User: My starting design is an 88-residue minibinder against a dTTP/UTP pyrophosphatase from Chloroflexota.

Target: MLPDGLILASASPRRQQLFSLLGVPFSSLRADVEENRGHGEKPEEMVCRLSRTKAEALAEDYSERLIVAADTIVVLDGQVLGKPADADEATAMLRRLRGREHLVLSGLTALGLSTGQQATELAQTTVWMRPYSDEEISCYVASADPLDKAGAYAIQHQEFNPVACIQGCYASVMGLPLCHLARALSRLGLTLPVDVPRVCQGFTGHRCFIAKGILRATI

Starting binder: DDDDDDDDDDKEEIKKLMYLLFLSYVKGEEFDEKVVDKLEEYYDYERLDKFNSSLEFYIKQNGITDLKGAREKFQRFLEEFDRKYNFF

Co-folded model of the target and the binder:
């Protein structure tokens, strides 16, 4: 138990909502870092590095706190798809993703500077997109919902409903893989006061078959 | 020869167990742990996860909220799912 609570190094409303399910006190703080891909860096390495860099950005100012940071990227044919710059780019991304699979990678780091504790986790999810129409894309892009999201989509968007199926962690596609986080915290000796799979499924409405495998470290 | 018979019996059992998951979704009920445990004897977590998410999104996309025509709707789902993903 950490007496002062945790720090979530994120301004993302989605990550804040997901983190709040864990039943522990926390503060949310923005951690601005350069998100450029390193030369020759694989997407898996990039997302883990960015999660560490975000946690480290707050570490000196909050050295007595446990800091949790995450980074989430969408990867299509080896290319990282960031947040679209505008409506035209969002449309282009959604057309590229249409009717096929891509990867969503979330890197997650828990860091305690004064204790020397650190754990980094990688969540990998394959996502298959529906063959949605150009009209569906146009309506969704007009809502502006895609502009602050990697790959220009949200799995939970009810009207657009872009995903046909997944293989992996639903919460990771939303931006914070809660079972991987629970595993990382357990490695640092912290036990969460909630049944993480139950609270996650209750919030997302997605029934999950992989939580046991993640928590038992068999996947 | 015995292996061939077991495979056909296994596929029929799997489809029956999967139909029970479908019914639980439509009724808004939690999955029966015995059904889940039995399915885990046939498929790993990742393969079950693909089936489960596809079923969930099929139910949502098609607005399935009651048990009217449940067997027919589930059979249609299975045919579409297997055709798309060559799952069985």
């Amino acid at each position: 138990m950490l007496p002062d609570g945790l720090i979530l190094a994120s301004a993302s409303p989605r990550r804040q909502q997901l983190f709040s399910l864990l039943g522990v006190p926390f503060s949310s703080l923005r951690a601005d870092v350069e998100e450029n891909r390193g030369h020759g860096e694989k997407p898996e390495e990039m997302v883990c590095r960015l999660s560490r860099t975000k946690a480290e950005a707050l570490a000196e100012d909050y050295s007595e706190r446990l800091i949790v940071a995450a980074d989430t990227i969408v990867v299509l044919d080896g290319q990282v798809l960031g947040k679209p710059a505008d409506a035209d780019e969002a449309t282009a991304m959604l057309r590229r993703l249409r009717g096929r699979e891509h990867l969503v990678l979330s890197g997650l780091t828990a860091l305690g500077l004064s204790t020397g504790q650190q754990a980094t986790e990688l969540a990998q999810t394959t996502v298959w997109m529906r063959p949605y129409s150009d009209e569906e894309i146009s309506c969704y892009v007009a809502s502006a919902d895609p502009l602050d999201k990697a790959g220009a989509y949200a799995i939970q968007h009810q009207e657009f409903n872009p995903v046909a199926c997944i293989q992996g962690c639903y919460a990771s596609v939303m931006g914070l893989p809660l079972c991987h986080l629970a595993r990382a915290l357990s490695r640092l000796g912290l036990t969460l006061p909630v049944d993480v799979p139950r609270v996650c499924q209750g919030f997302t409405g997605h029934r999950c078959f992989i939580a046991k495998g993640i928590l038992r470290a068999t996947i | 020869d015995d292996d061939d018979d077991d495979d056909d019996d296994d596929k029929e059992e799997i489809k029956k167990l999967m139909y029970l998951l479908f019914l639980s979704y439509v009724k808004g009920e939690e999955f029966d742990e015995k059904v889940v445990d039995k399915l885990e004897e046939y498929y790993d977590y990742e393969r079950l996860d693909k089936f489960n998410s596809s079923l969930e999104f099929y139910i949502k996309q098609n607005g399935i909220t009651d048990l009217k025509g449940a067997r027919e709707k589930f059979q249609r789902f299975l045919e579409e799912f297997d055709r798309k993903y060559n799952f069985f």

How does it sit?

Reply: Mainly along its third helix. There, Tyr45, Leu48, Asp49 and Asn52 meet the target around Phe209 and Ile210, while Ser53 and Phe57 lie against the strand spanning Ala164 to Gln167. Residues numbered above 100 are always the target's, and the rest are the binder's. All structures and binding changes here are computed, with no measurement to confirm them.

User: Tighter or looser binding after p.Tyr25Gln?

Reply: Neither, really, in the prediction. Tyr25, in the first helix, rests against target Arg207, whereas glutamine finds no lasting partner, so that contact seems dispensable. The starting design remains the incumbent, the best so far and the base for the next variant.

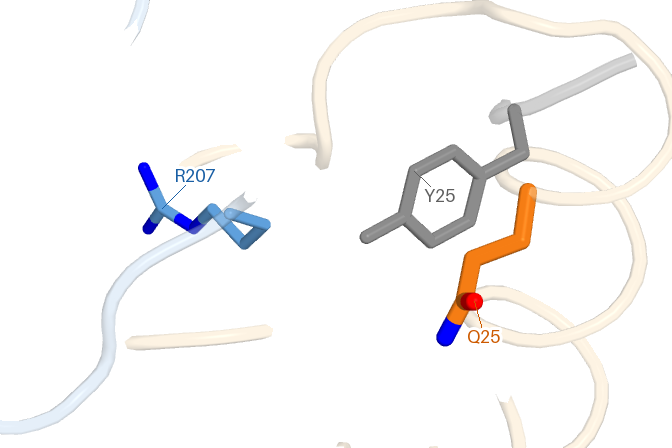
The p.Tyr25Gln edit beside Arg207, with the old side chain gray, the new one orange and the target blue. In every panel, a dashed line is a polar contact in that particular model; the description keeps to bonds found in a majority of the models.

User: Is binding stronger or weaker with p.Asp49Glu, p.Asn52Asp, p.Ser53Asn and p.Glu56Phe together?

Reply: Weaker, as modelled. The original residues hydrogen-bond to the backbones of target Gly168, Arg207 and Ile166, and to His206, respectively. The variant cannot be placed reliably; disruption of those bonds is plausible, but no single edit can be blamed. The incumbent stays.

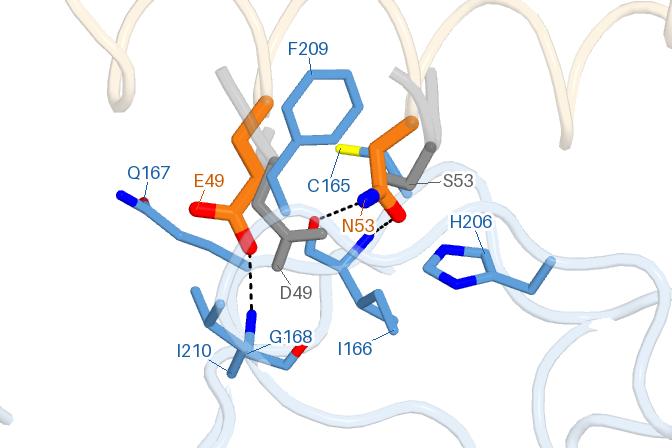
Edits p.Asp49Glu and p.Ser53Asn near target Ile166, Gly168 and Ile210.

User: Does p.Ser54Val hurt binding?

Reply: No, predicted binding is essentially unchanged. This third-helix serine only grazes target Cys165, and valine makes no stable contact, so little seems at stake. The edit is not kept.

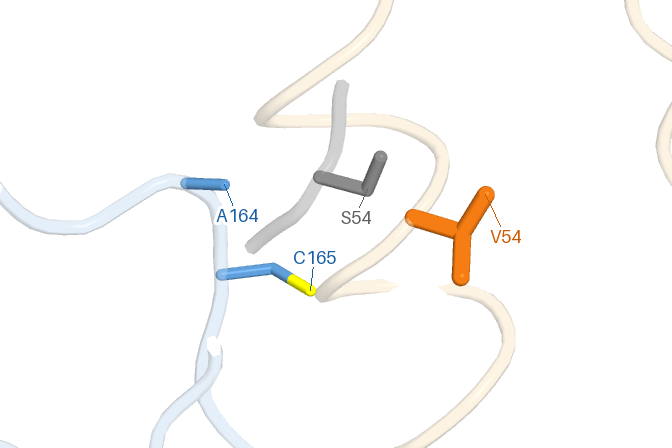
The p.Ser54Val edit with target Ala164 and Cys165.

User: If we make p.Asn52Met, do we lose affinity?

Reply: No, computed affinity holds. Methionine still lies against target Phe209 but cannot make asparagine's hydrogen bond to the Arg207 backbone. Gains and losses elsewhere may cancel: Glu46 reaches target Ile219, for instance, while Leu48 leaves Phe209. The incumbent stands.

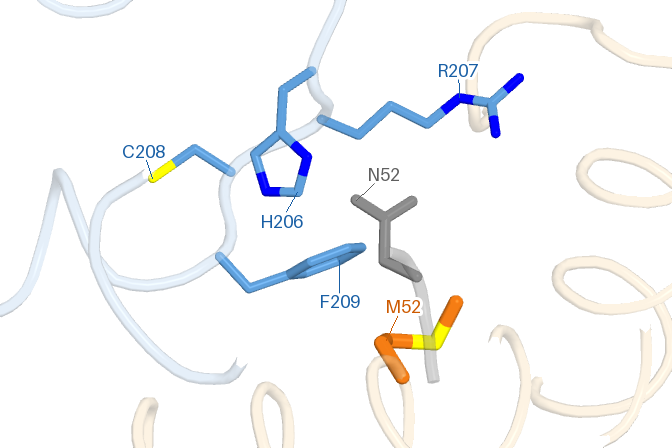
The p.Asn52Met edit beside target Arg207 and Phe209.

User: Classify p.Gln61Met as affinity-enhancing, affinity-reducing or neutral.

Reply: Strongly affinity-enhancing, by prediction. In the third helix, glutamine merely brushes target Arg130 and Asn161. Methionine settles against Arg130 and Pro131, probably because its flexible, nonpolar chain suits the proline ring and arginine's carbon stem. Lys60 also gains a hydrogen bond to the target's Val163 backbone, though Glu30 and Glu56 lose polar contacts. This becomes the incumbent.

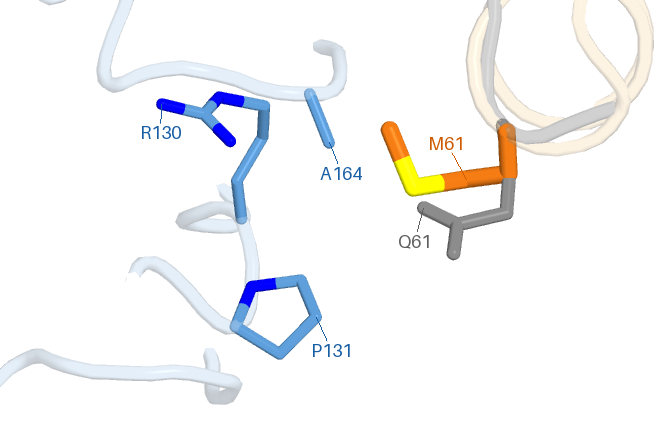
The p.Gln61Met edit near target Arg130 and Pro131, with the old binder overlaid on the new pose.

User: Briefly, what is the expected effect of p.Glu56Asp?

Reply: Essentially none is expected. Glutamate now leans on target Cys165, and the shorter aspartate hardly reaches it or Ala164, suggesting that this packing contributes little. Glu56 stays.

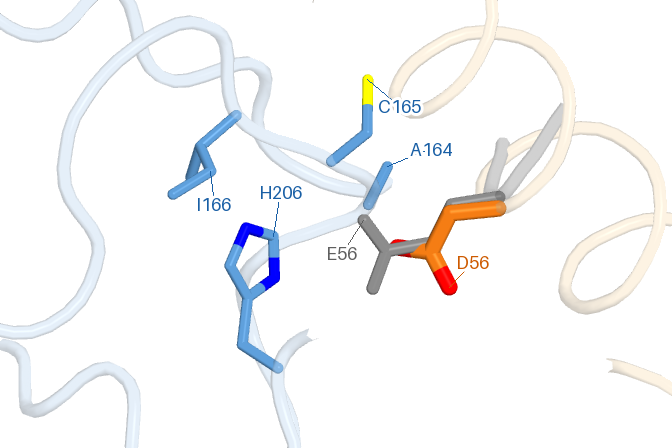
The p.Glu56Asp edit with target Ala164 and Cys165.

User: Tighter or looser after p.Leu48Val with p.Lys60Phe?

Reply: Far looser, in the prediction. Leu48 sits against target Phe209, while Lys60 touches Ala164 and bonds to the Val163 backbone. Valine has less reach and phenylalanine's ring cannot donate that bond, but without a dependable pose these are only possible causes. Both edits are dropped.

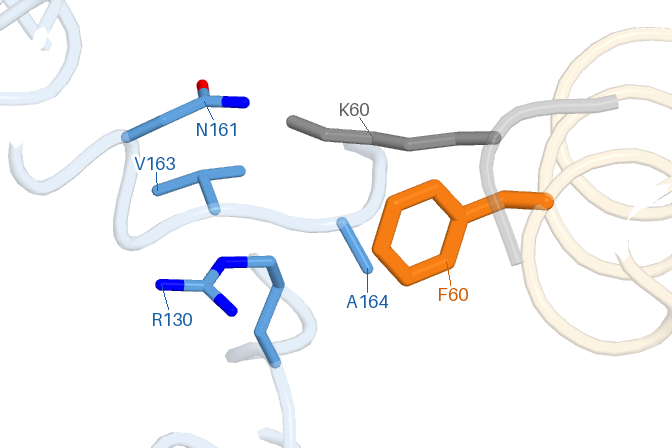
The p.Lys60Phe edit near target Val163 and Ala164.

User: Stronger or weaker with p.Glu30Asp, p.Glu46Trp, p.Asp49Gln and p.Lys50His?

Reply: Much weaker, as computed. Glu30 and Lys50 are peripheral, whereas Glu46 contacts target Ile219 and Asp49 bonds to the Gly168 backbone. Disturbing the latter pair could be costly, but the variant's placement is too uncertain to tell. The incumbent holds.

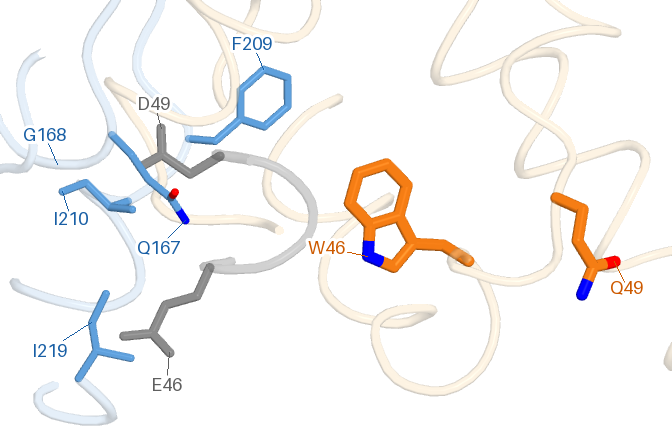
Edits p.Asp49Gln and p.Glu46Trp, overlaid on the earlier pose, near target Gly168 and Ile219.

User: Does p.Asp6Phe hurt binding?

Reply: No, modelled binding is about the same. Neither side chain engages the target from this spot early in the first helix. Lys50 picks up contact with target Gln167, without evident benefit, and the edit is left behind.

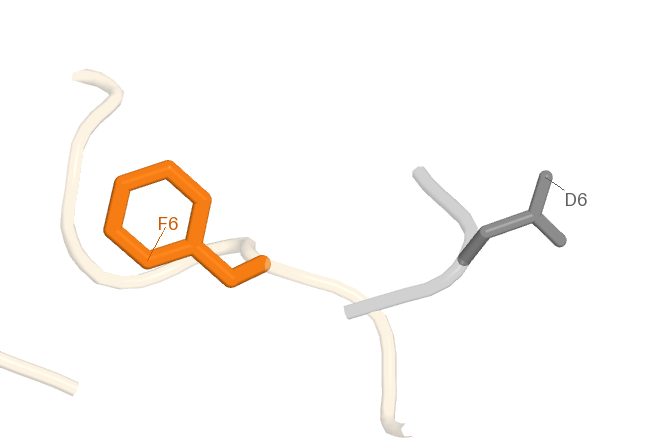
The p.Asp6Phe edit, old binder overlaid on the new pose, with no target residue close enough to draw.

User: Do we lose affinity with p.Gly28Tyr?

Reply: Yes, predicted affinity falls sharply. This loop glycine only skims target Arg207 and the variant has no trustworthy pose, so contacts don't explain it. The loop may need glycine's small size or backbone freedom. Gly28 stays.

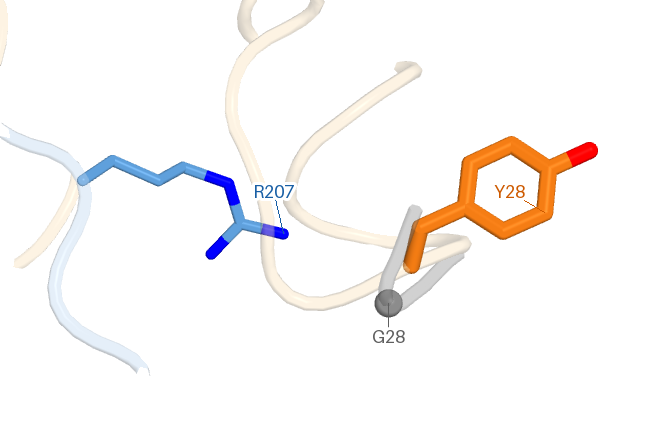
The p.Gly28Tyr edit, overlaid on the earlier pose, beside target Arg207.

User: Classify the variant combining p.Leu48Ala, p.Ser53Tyr, p.Phe57Gln and p.Met61Tyr.

Reply: Severely affinity-reducing, by prediction. It alters three hydrophobic contacts: Leu48 on target Phe209, Phe57 on Ala164 and Cys165, and Met61 on Arg130 and Pro131. It also puts a bulky ring where Ser53 bonds to the Ile166 backbone. No convincing pose emerges, and the effects cannot be separated. None is kept.

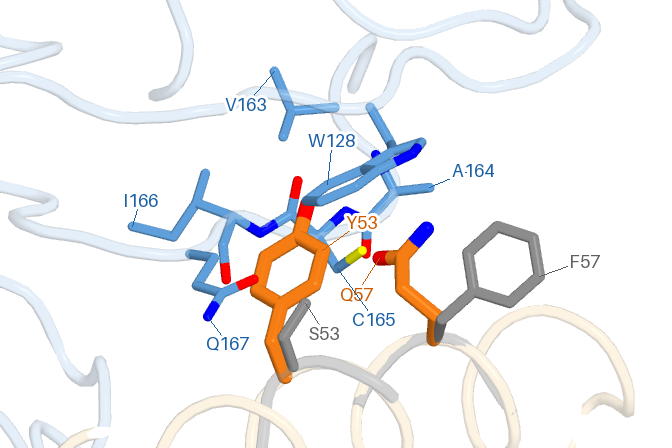
Edits p.Ser53Tyr and p.Phe57Gln, overlaid on the earlier pose, along target Ala164 to Gln167.

User: What is the expected effect of p.Phe31Leu, p.Glu56Met, p.Phe57Tyr and p.Lys60Arg?

Reply: They are expected to enhance binding. Arg60 keeps lysine's contacts, adds hydrogen bonds to target Asn161 and lies against Arg130 despite their shared charge. Tyr57 preserves the ring's packing, Leu31 retains Arg207 but loses Phe209, and Met56 disengages. In the first helix, Leu21 and Ser24 now reach Arg207. Arginine's extra hydrogen-bond donors may help, but no edit is isolated. All four enter the incumbent.

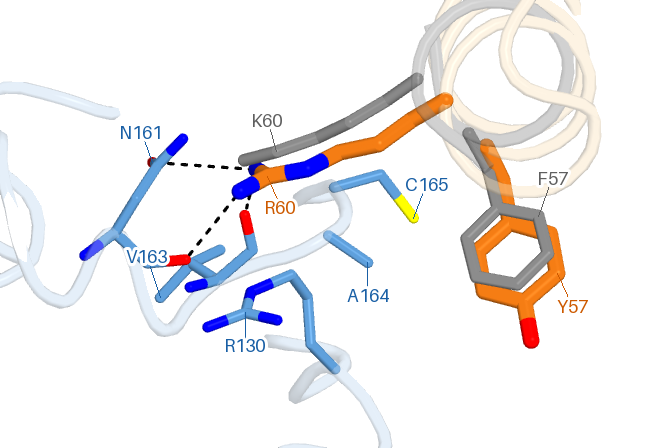
Edits p.Lys60Arg and p.Phe57Tyr with target Arg130, Asn161 and Ala164.

User: Tighter or looser after p.Arg60Tyr?

Reply: Much looser, as modelled. Tyrosine still touches target Ala164 but gives up the Arg130 packing and the hydrogen bonds to Asn161 and Val163. Ser53 also loses its backbone bond. A rigid ring apparently cannot replace a long, flexible donor here, so Arg60 stays.

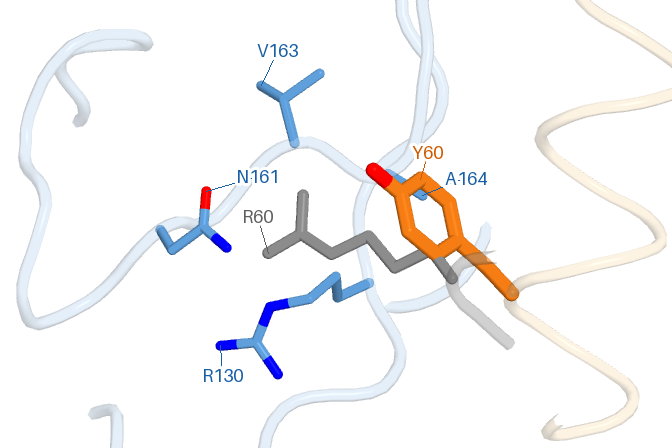
The p.Arg60Tyr edit near target Asn161, Val163 and Ala164.

User: Stronger or weaker with p.Tyr42Lys and p.Ser53Ala?

Reply: Stronger, in the prediction. Position 42, in the second helix, has no persistent target contact either way. Ala53 forfeits the Ile166 hydrogen bond but still touches Gln167, while Tyr45 gains target Phe209 and Tyr57 gains Trp128. Small, helix-favoring alanine may seat the helix better, though either edit could be responsible. Both join the incumbent.

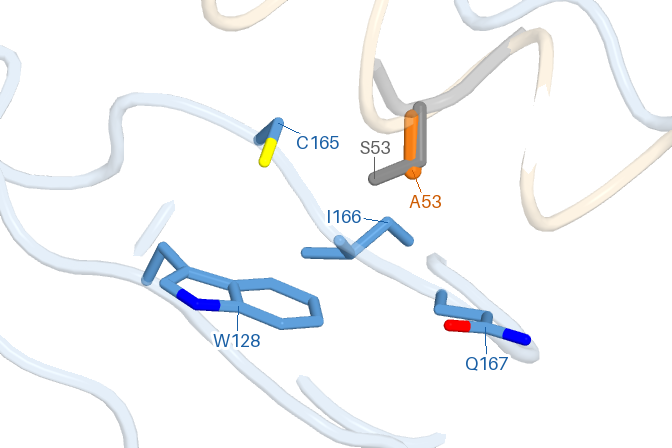
The p.Ser53Ala edit with target Trp128, Ile166 and Gln167.

User: Does p.Leu48Arg hurt binding?

Reply: Yes, it hurts predicted binding badly. Arginine keeps leucine's contact with target Phe209 and even bonds to its backbone. However, Tyr45 shifts off Phe209, Asp37 loses a salt bridge to Lys212, and Ser24 loses its bond to Arg207. Positive charge may fit poorly at a hydrophobic spot flanked by basic residues. Leu48 stays.

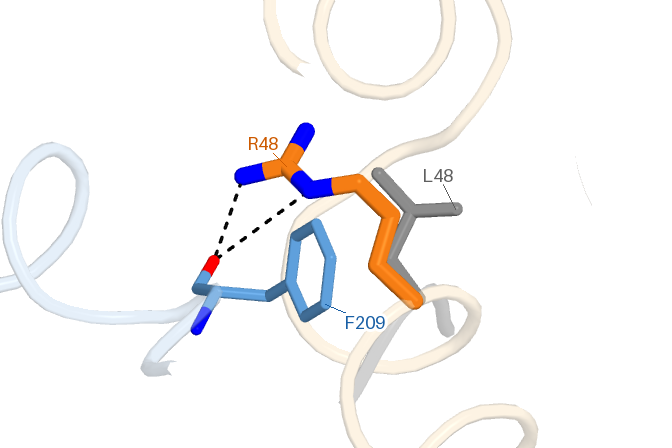
The p.Leu48Arg edit beside target Phe209.

User: If we make p.Asp49Thr, do we lose affinity?

Reply: Yes, computed affinity drops steeply. Threonine bonds to target Gln167 and touches Phe209, but loses aspartate's Gly168 backbone bond and Ile210 contact. Tyr45 and Ser24 also lose hydrogen bonds, to Arg216 and Arg207. The short carboxylate probably anchors the helix in position. The incumbent is unchanged.

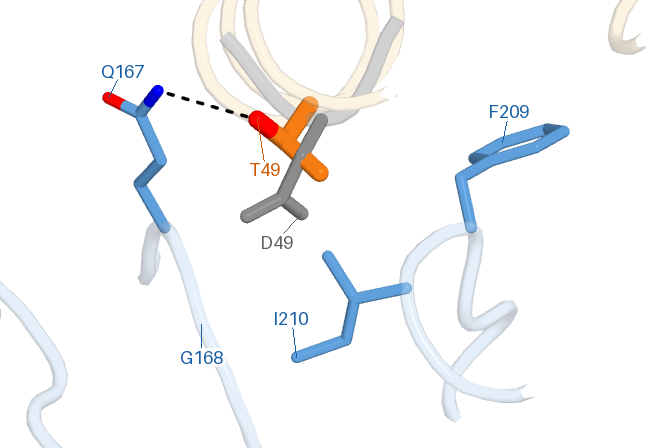
The p.Asp49Thr edit among target Gln167, Gly168, Phe209 and Ile210.

User: Classify the variant with p.Ser24Tyr, p.Tyr45Trp, p.Lys50Thr and p.Arg60Trp.

Reply: Heavily affinity-reducing, as predicted. The new rings at 24, 45 and 60 lose hydrogen bonds to target Arg207, Arg216 and Val163, respectively, and Trp45 moves onto Ile210 and Ile219. Thr50's new bond to Gln167 seemingly cannot compensate, though each edit's share is unknown. The incumbent stays.

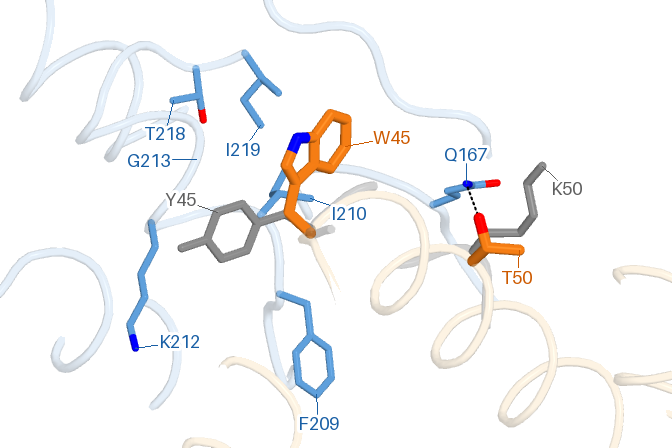
Edits p.Tyr45Trp and p.Lys50Thr near target Gln167, Ile210 and Ile219.

User: Which design is best overall?

Reply: The incumbent, carrying p.Phe31Leu, p.Tyr42Lys, p.Ser53Ala, p.Glu56Met, p.Phe57Tyr, p.Lys60Arg and p.Gln61Met. It is predicted to bind far better than the start, with a confidently modelled interface.

Final binder: DDDDDDDDDDKEEIKKLMYLLFLSYVKGEELDEKVVDKLEEKYDYERLDKFNASLMYYIRMNGITDLKGAREKFQRFLEEFDRKYNFF

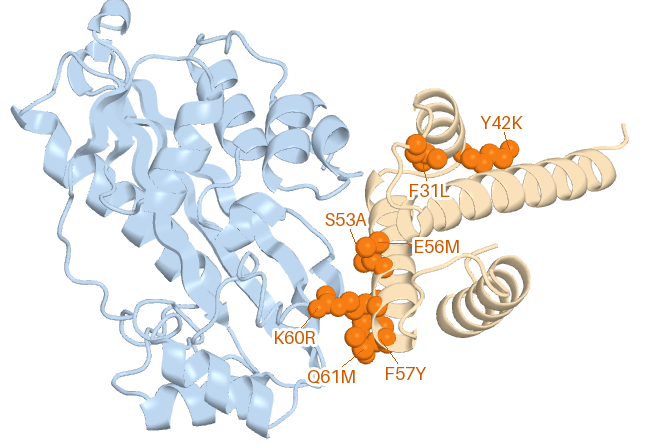
The final complex, target pale blue and binder pale orange, with side chains changed from the start as orange spheres.

User: What does this target want from a binder?

Reply: The predictions favor a helix that pairs nonpolar packing with hydrogen bonds to the target's backbone. Single edits give the clearest support for Leu48 against Phe209, Asp49 bonding to Gly168, a long donor such as Arg60 reaching Val163, and Met61 over Arg130 and Pro131. Combined edits suggest, less firmly, a small residue at 53, an aromatic at 57 over Ala164 and Cys165, and tyrosine at 45.

Positions 6, 25, 52, 54 and 56 each tolerate a substitution. The predictions argue against arginine at 48, replacing Asp49, and aromatic rings at 28 or 60, and they show that a new hydrogen bond need not repay the contacts lost around it.